# Side-chain changes in a minibinder for a YmaF family protein

The target was a YmaF family protein from the Terrabacteria group.

Target sequence: MKKKRPTIKKTRTGSTQAQRHVHEFEGSTKLAEEGADRHNHRFAGVTGQAIRAGASHVHEIDLERTDFLNHFHNLKKIRTGPAISVGNGKHVHFVTGQTTLSDGHVHKFNFATLIQAPLV

Starting binder sequence: SSFDDMSPEELLQILEQLHRQIQEEGDPDAMRHAAESLAGFLSKETVEELIKMAKDDPSMREFLRQILEAIEEKQQ

Predicted starting complex, target first:
């Protein structure tokens, strides 16, 4: 038996939107610079909500800063890859990209998100 | 595509991260489901290279073999 879910749509100051899901993540950038200046950065954060992308979805990442080592970087408007199912209604996303420019350089990164939350 | 821009070393690192998350799940079929999902994104040649790179990690090699089997099943 199919039953249509009632939707209540109200436009107010400040958008009201049903929660979908997000992913926590943690990782490290790749090394950048040379010699004594060679380094990377660590980071952790939470994605934005799911964004439709064809038959799948993606998320946007906007991270205000990595760890600080006399400078830091952001992850700005980074889009994840599509959902990768891991069974039982759970999925993750792979993420590649580079940081913002800071201290004259950028860092590349590759990581996977954690499984989505909430699970329902 | 994000997979096409990754070196084999980067891809192995990401797959190792995913494998650890899968092992923490209570679902006995999680590894097989993940392998089936990943088979749509990875080539047989790439996975064979990753298996060689993971020679010292039997659990990771088993995960990679399941991905390879899933790729081969889709190509029949």
């Amino acid at each position: 038996m199919k039953k249509k879910r009632p939707t209540i749509k109200k436009t107010r100051t400040g958008s009201t939107q049903a929660q979908r899901h997000v992913h926590e993540f943690e990782g490290s950038t790749k090394l950048a610079e040379e010699g004594a200046d060679r380094h990377n950065h660590r980071f952790a954060g939470v994605t934005g909500q799911a964004i439709r992308a064809g038959a799948s979805h993606v998320h946007e990442i906007d991270l205000e800063r990595t760890d600080f080592l006399n400078h830091f970087h952001n992850l700005k408007k980074i889009r994840t890859g599509p959902a990768i199912s891991v069974g039982n209604g759970k999925h993750v996303h792979f993420v590649t990209g580079q940081t913002t420019l800071s201290d004259g350089h950028v860092h590349k990164f590759n990581f996977a998100t954690l499984i989505q939350a909430p699970l329902v | 595509s994000s997979f096409d821009d990754m070196s084999p070393e980067e891809l192995l690192q990401i797959l190792e991260q995913l494998h650890r998350q899968i092992q923490e799940e209570g679902d006995p079929d999680a590894m097989r489901h993940a392998a089936e999902s990943l088979a749509g994104f990875l080539s047989k040649e790439t996975v064979e290279e990753l298996i060689k790179m993971a020679k010292d990690d039997p659990s990771m090699r088993e995960f990679l073999r399941q991905i390879l089997e899933a790729i081969e099943e889709k190509q029949q």

All structures and effects described here were predicted by computation, and none was checked by experiment.

## The helices and their connecting loop

The predicted effect of Q17L/L18S was weaker binding than in the starting design, the initial baseline. In binder helix 1, Gln17 had hydrogen-bonded to the backbone of target Ala112, while Leu18 lay against target Val92 and Phe94. The mutant could not be placed reliably. Leucine lacks a hydrogen-bonding side chain and serine offers little nonpolar surface, so either mutation could have been responsible.

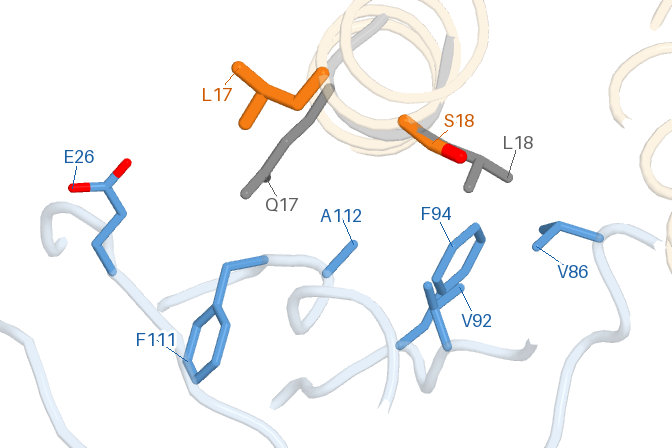
Q17L/L18S is overlaid on the baseline pose near target Val92, Phe94 and Ala112, with old side chains gray, new ones orange and target residues blue. These views use one predicted model apiece and draw its polar contacts as dashes; the text goes by what most predictions agree on, which may be fewer bonds.

The E10K/H33S mutant's predicted affinity decreased, and its position on the target was uncertain. Binder Glu10 had rested against target Lys30, and His33, in binder helix 2, against target Gly87. Like charges brought together or the loss of the histidine ring might have explained the decline.

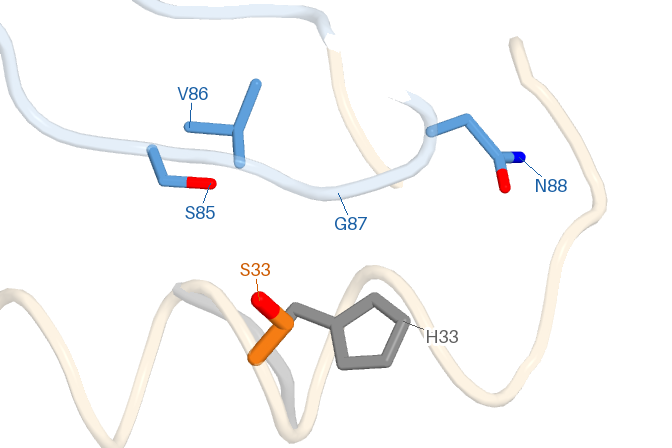
H33S is shown beside target Val86 and Gly87.

Given D27Q, binding was expected to be essentially unaltered. Asp27, in the loop between these binder helices, had only grazed target Asn88. The longer, neutral glutamine made fuller contact without evident benefit, and the baseline was retained.

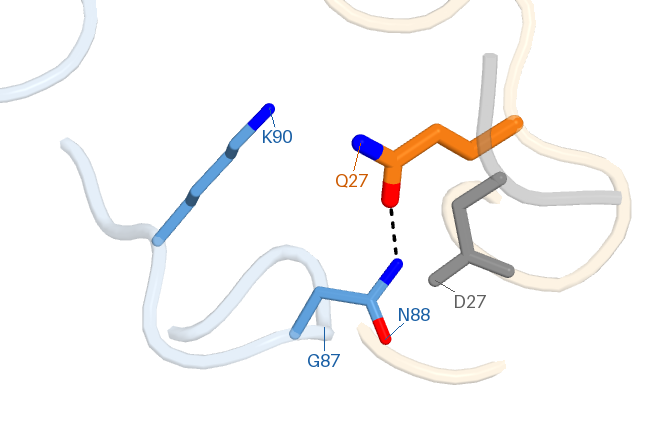
D27Q is shown near target Asn88.

Once the binder acquired E10I/D27T, the modelled complex was less stable. Two binder carboxylates, beside target Lys30 and Asn88, had given way to uncharged, beta-branched residues. No dependable arrangement emerged, which left the cause unresolved.

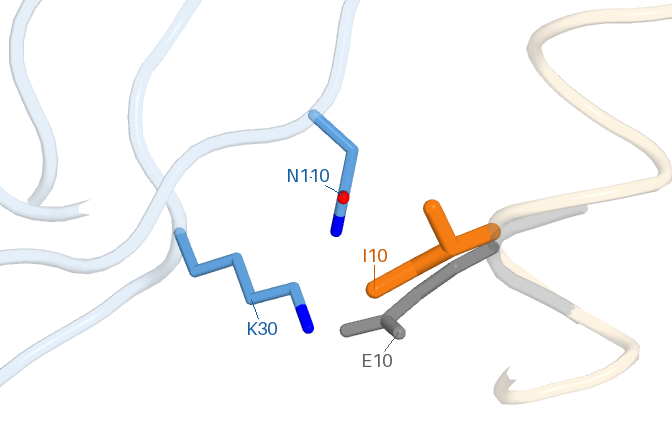
E10I is overlaid on the baseline pose beside target Lys30 and Asn110.

With Q13D/E48R, predicted affinity rose. Binder Gln13 had lacked a steady partner, whereas Asp13 formed a salt bridge from helix 1 to target Lys30. Binder Asp27 also gained a hydrogen bond to target Asn88. Position 48, in binder helix 3, made no lasting target contact before or after. The new charge pair was the more plausible contributor, although it was not tested alone. Both mutations entered the baseline.

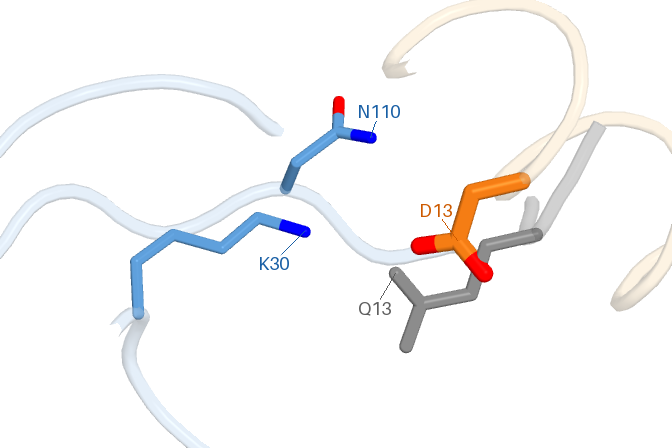
Q13D is shown with target Lys30 and Asn110.

## Around target Phe94 and the neighbouring strand

Under L18V/Q21L, interaction was predicted to be strongly disfavoured, with no trustworthy placement. Valine shortened the binder side chain that had reached target Val92 and Phe94. Leucine replaced binder Gln21, which had bonded to the backbone of target Thr113 and touched Leu114. Valine's shorter reach and lower helix propensity offered one explanation, but the pair did not isolate it.

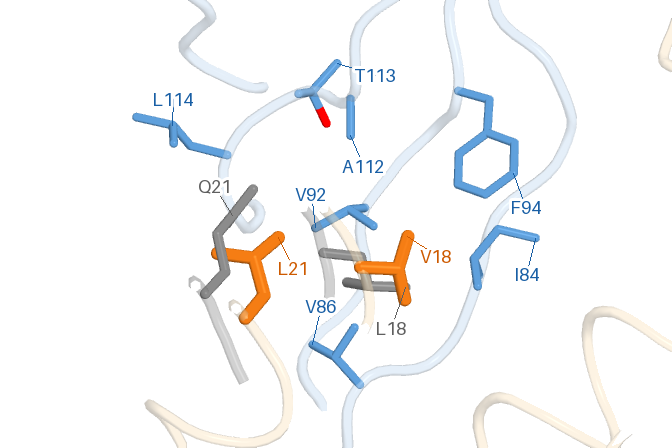
L18V/Q21L is shown with target Val92, Phe94, Thr113 and Leu114.

The computed effect of I14H was much weaker binding. Binder Ile14 had nestled among target Phe94, Asn110, Phe111 and Ala112, and the mutant found no convincing fit. This single mutation suggested that the site suited an aliphatic side chain better than a flat, polar ring.

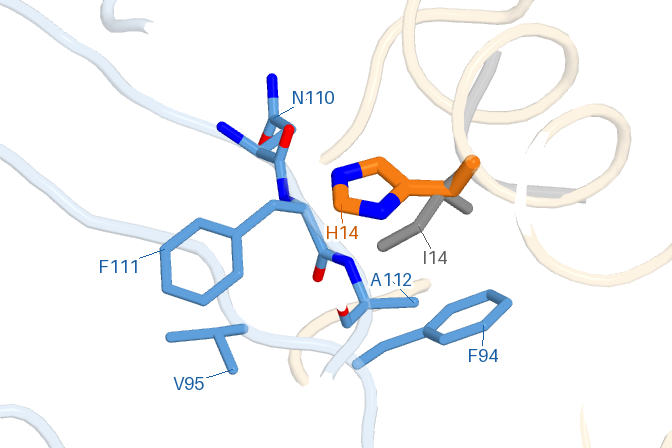
I14H is shown among target Phe94, Asn110, Phe111 and Ala112.

The Q21F/H33N mutant's modelled affinity decreased sharply. Phenylalanine put a rigid ring where binder Gln21 had met target Thr113 and Leu114, while asparagine replaced the binder ring lying over target Val86 and Gly87. Crowding at the first site or poorer coverage at the second was conceivable, but the structure was too uncertain to decide.

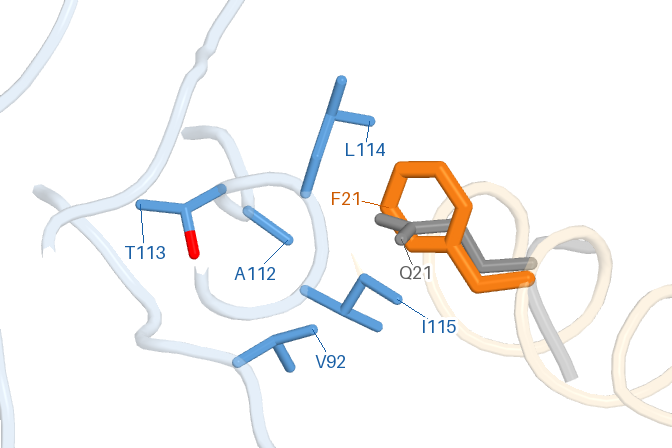
Q21F is shown near target Thr113, Leu114 and Ile115.

Given F3Y, binding was expected to improve. Phe3, in the binder's N-terminal loop, had contacted only target Phe94. Tyrosine kept that contact, extended to target Gly81, Pro82 and Ile84, and hydrogen-bonded to the backbone of Pro82 and Phe94. The added hydroxyl apparently supplied a polar anchor without sacrificing aromatic packing. Tyr3 joined the baseline.

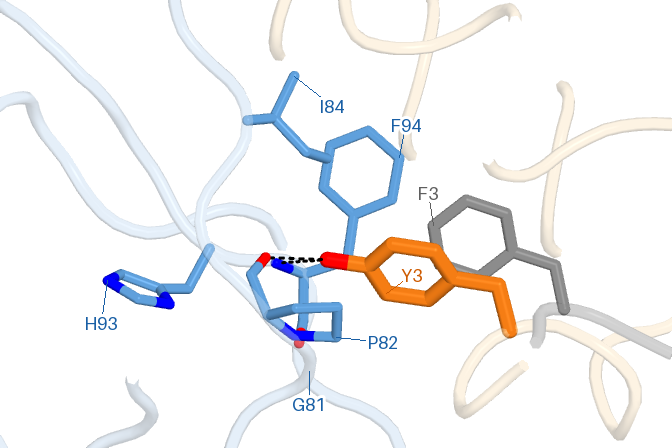
F3Y is shown with target Gly81, Pro82, Ile84 and Phe94.

When the binder acquired Q17L, the predicted complex was far less stable. Binder Gln17 had bonded to the backbone of target Asn110 and Ala112 and leaned on Phe111; leucine held no steady contact. One turn along the helix, binder Gln21 also lost its hold on target Thr113, Leu114 and Ile115. An amide can both donate and accept hydrogen bonds along an exposed strand, and this one probably positioned the adjoining stretch of helix.

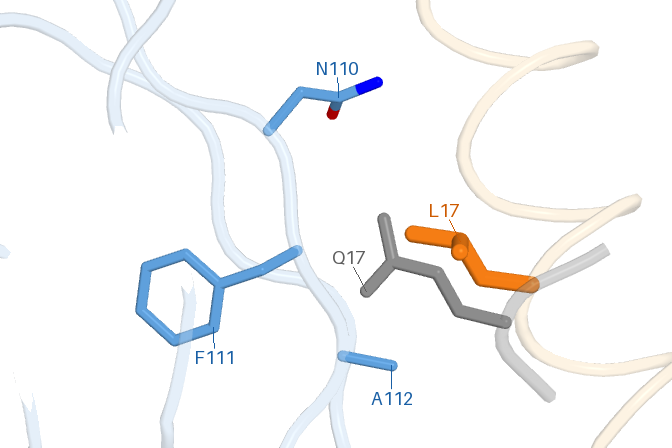
Q17L is shown alongside target Asn110, Phe111 and Ala112.

With E25R/F41M, computed affinity stayed about where it was. Binder Arg25 still touched target Ile115 but lacked the glutamate's salt bridge to Lys90. In binder helix 2, Met41 covered target Pro82 and Ile84 as phenylalanine had, consistent with their shared nonpolar character. Binder Tyr3 lost its contacts with target Gly81 and Pro82. Why these losses cost so little was unclear, and neither mutation was kept.

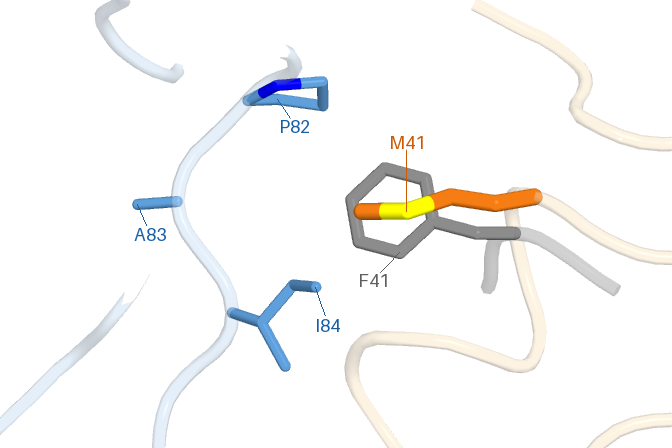
F41M is shown beside target Pro82 and Ile84.

Under I14H/Q21N, the modelled interaction was strongly disfavoured. Binder His14 kept most of isoleucine's neighbours and added hydrogen bonds to the backbone of target Val95 and Phe111. The binder's shorter Asn21 still bonded to target Thr113 but no longer to Ile115. Meanwhile, binder Glu10 lost its hydrogen bond to target Asn110, and binder Gln17 lost those to target Asn110 and Ala112. The new bonds evidently did not repay the disruption of existing ones.

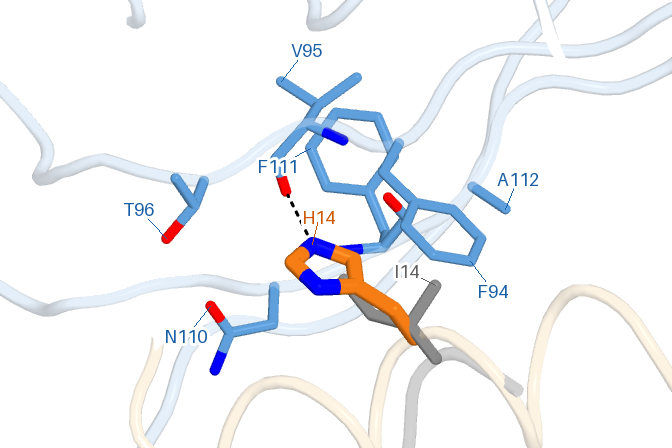
I14H is shown with target Phe94, Val95, Asn110 and Phe111.

The predicted effect of E10S/I14L was stronger binding. Binder Ser10 preserved a backbone hydrogen bond to target Asn110 but gave up glutamate's packing there. Binder Leu14 stayed against target Phe94, Asn110 and Phe111, though not Ala112, and binder Tyr3 let go of target Gly81 and Pro82. These contacts did not explain the gain; leucine's greater helix propensity may have contributed. Both mutations were carried forward.

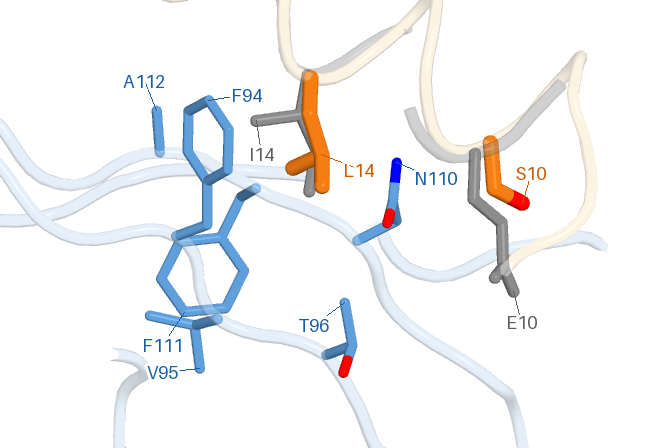
E10S/I14L is shown near target Phe94, Asn110 and Phe111.

## Helix 2 and the strand it faced

The E25V/H33F mutant's predicted affinity decreased. Binder Val25 met target Val86, abandoning glutamate's salt bridge to Lys90 and contact with Ile115. Binder Phe33 covered target Val86 and Gly87 as histidine had. Since E25R/F41M had tolerated losing the same salt bridge, that loss alone seemed an insufficient explanation.

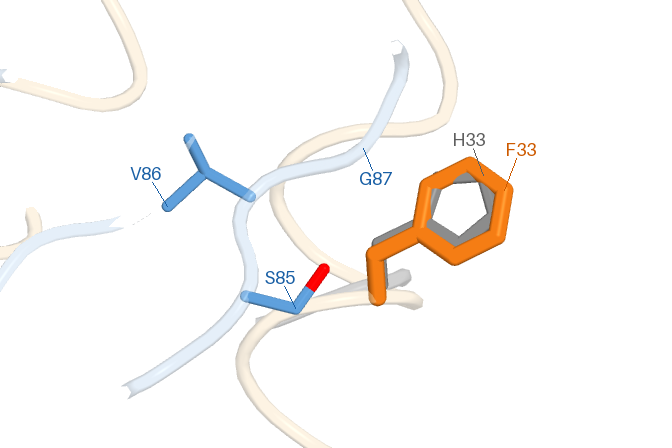
H33F is shown beside target Ser85, Val86 and Gly87.

Given H33E, binding was expected to be greatly diminished. The binder adopted a different pose, in which position 33 left target Val86 and Gly87 to form a salt bridge with Lys30 and a hydrogen bond with Asn110. A carboxylate presumably suited the original site poorly, and the new contacts were best read as signs of a displaced binder.

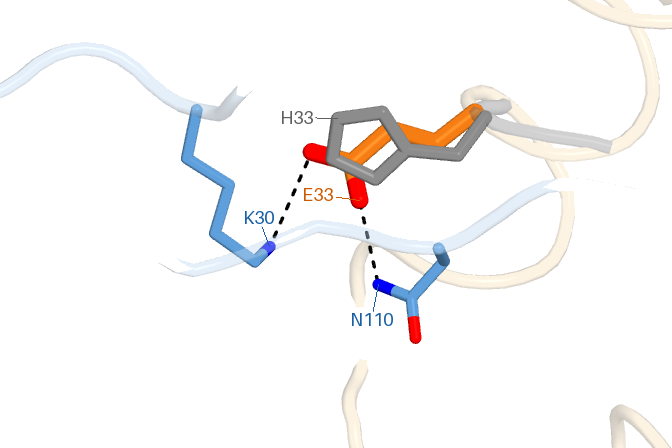
H33E is shown near target Lys30 and Asn110, with the baseline binder overlaid on the new pose.

Once the binder acquired L38E, the modelled complex was far less stable and had no well-defined geometry. Binder Leu38 had lain against target Ile84 and Phe94. Neither nonpolar side chain could offset a charge, so burying glutamate there was probably costly.

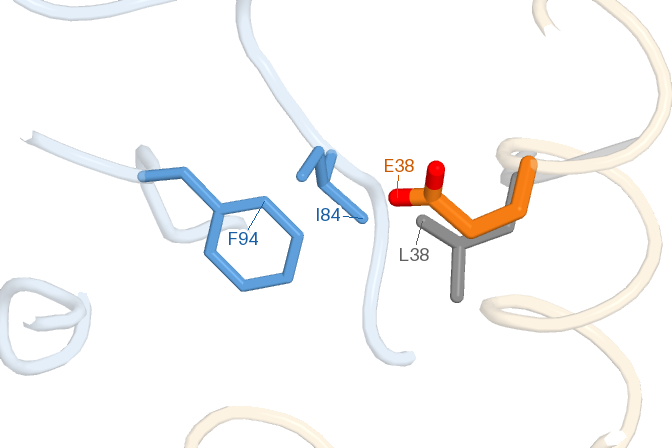
L38E is shown with target Ile84 and Phe94.

## The target loops around Pro82 and Leu114

With S2F/F41E, predicted affinity rose. Ser2, in the binder's N-terminal loop, had made no persistent contact, whereas Phe2 spread across target Thr80, Gly81, Pro82, Phe94, Val95 and Thr96. Binder Glu41 merely brushed target Pro82, which Phe41 had covered, and binder Leu38 lost contact with target Phe94. The new aromatic packing plausibly outweighed these losses, although the mutations were not separated. Both entered the baseline.

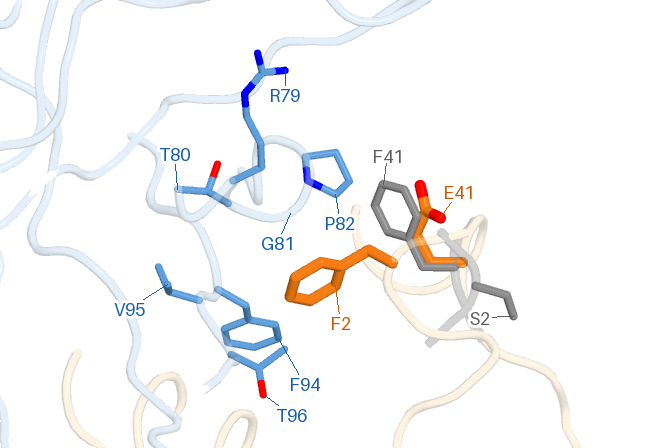
S2F/F41E is shown near target Thr80, Pro82, Phe94 and Thr96, with the preceding baseline overlaid on the new pose.

Under Q21L, interaction was predicted to be largely unaffected. Binder Gln21 had bonded to the backbone of target Thr113 and touched Leu114; leucine instead settled against target Val92 and Ile115. Nonpolar packing apparently compensated for the hydrogen bond. This cast suspicion on L18V in the earlier L18V/Q21L mutant, although the baseline had since changed. Gln21 was retained.

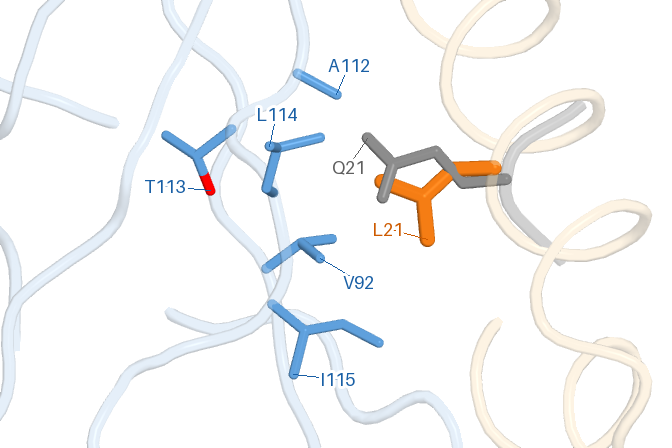
Q21L is shown with target Val92, Thr113, Leu114 and Ile115.

## The interface as a whole

The best design carried S2F/F3Y/E10S/Q13D/I14L/F41E/E48R. It was predicted to bind far better than the starting design, and its interface was modelled with confidence.

Final binder sequence: SFYDDMSPESLLDLLEQLHRQIQEEGDPDAMRHAAESLAGELSKETVRELIKMAKDDPSMREFLRQILEAIEEKQQ

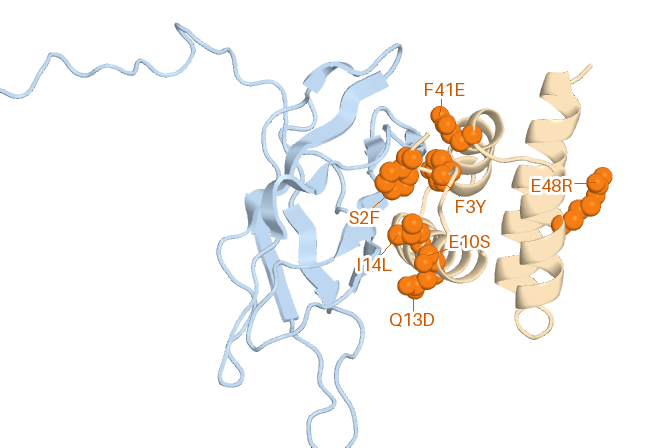
The final complex is shown with the target pale blue, the binder pale orange and side chains that differ from the start as orange spheres.

The predictions favoured a binder that surrounded target Phe94 with aromatic residues at positions 2 and 3 and leucines at 14, 15 and 18, while another leucine at 38 covered target Ile84. Among polar contacts, they favoured binder Gln17 against the target backbone near Asn110 and, with less direct evidence, binder Asp13 beside target Lys30. Histidine remained the preferred residue at binder position 33, over target Val86 and Gly87. Other binder positions allowed more latitude: 21 accepted glutamine or leucine, 27 accepted aspartate or glutamine, and 10, 25 and 41 tolerated certain changes made in pairs.

The predictions argued against histidine at binder position 14, glutamate at 33 or 38, and exchanging the amide at 17 for leucine. Paired mutations also cautioned against shortening binder Leu18. Where a mutation added hydrogen bonds or a salt bridge, the predictions favoured it only if the binder kept its pose and its Gln17 stayed bonded to the target backbone.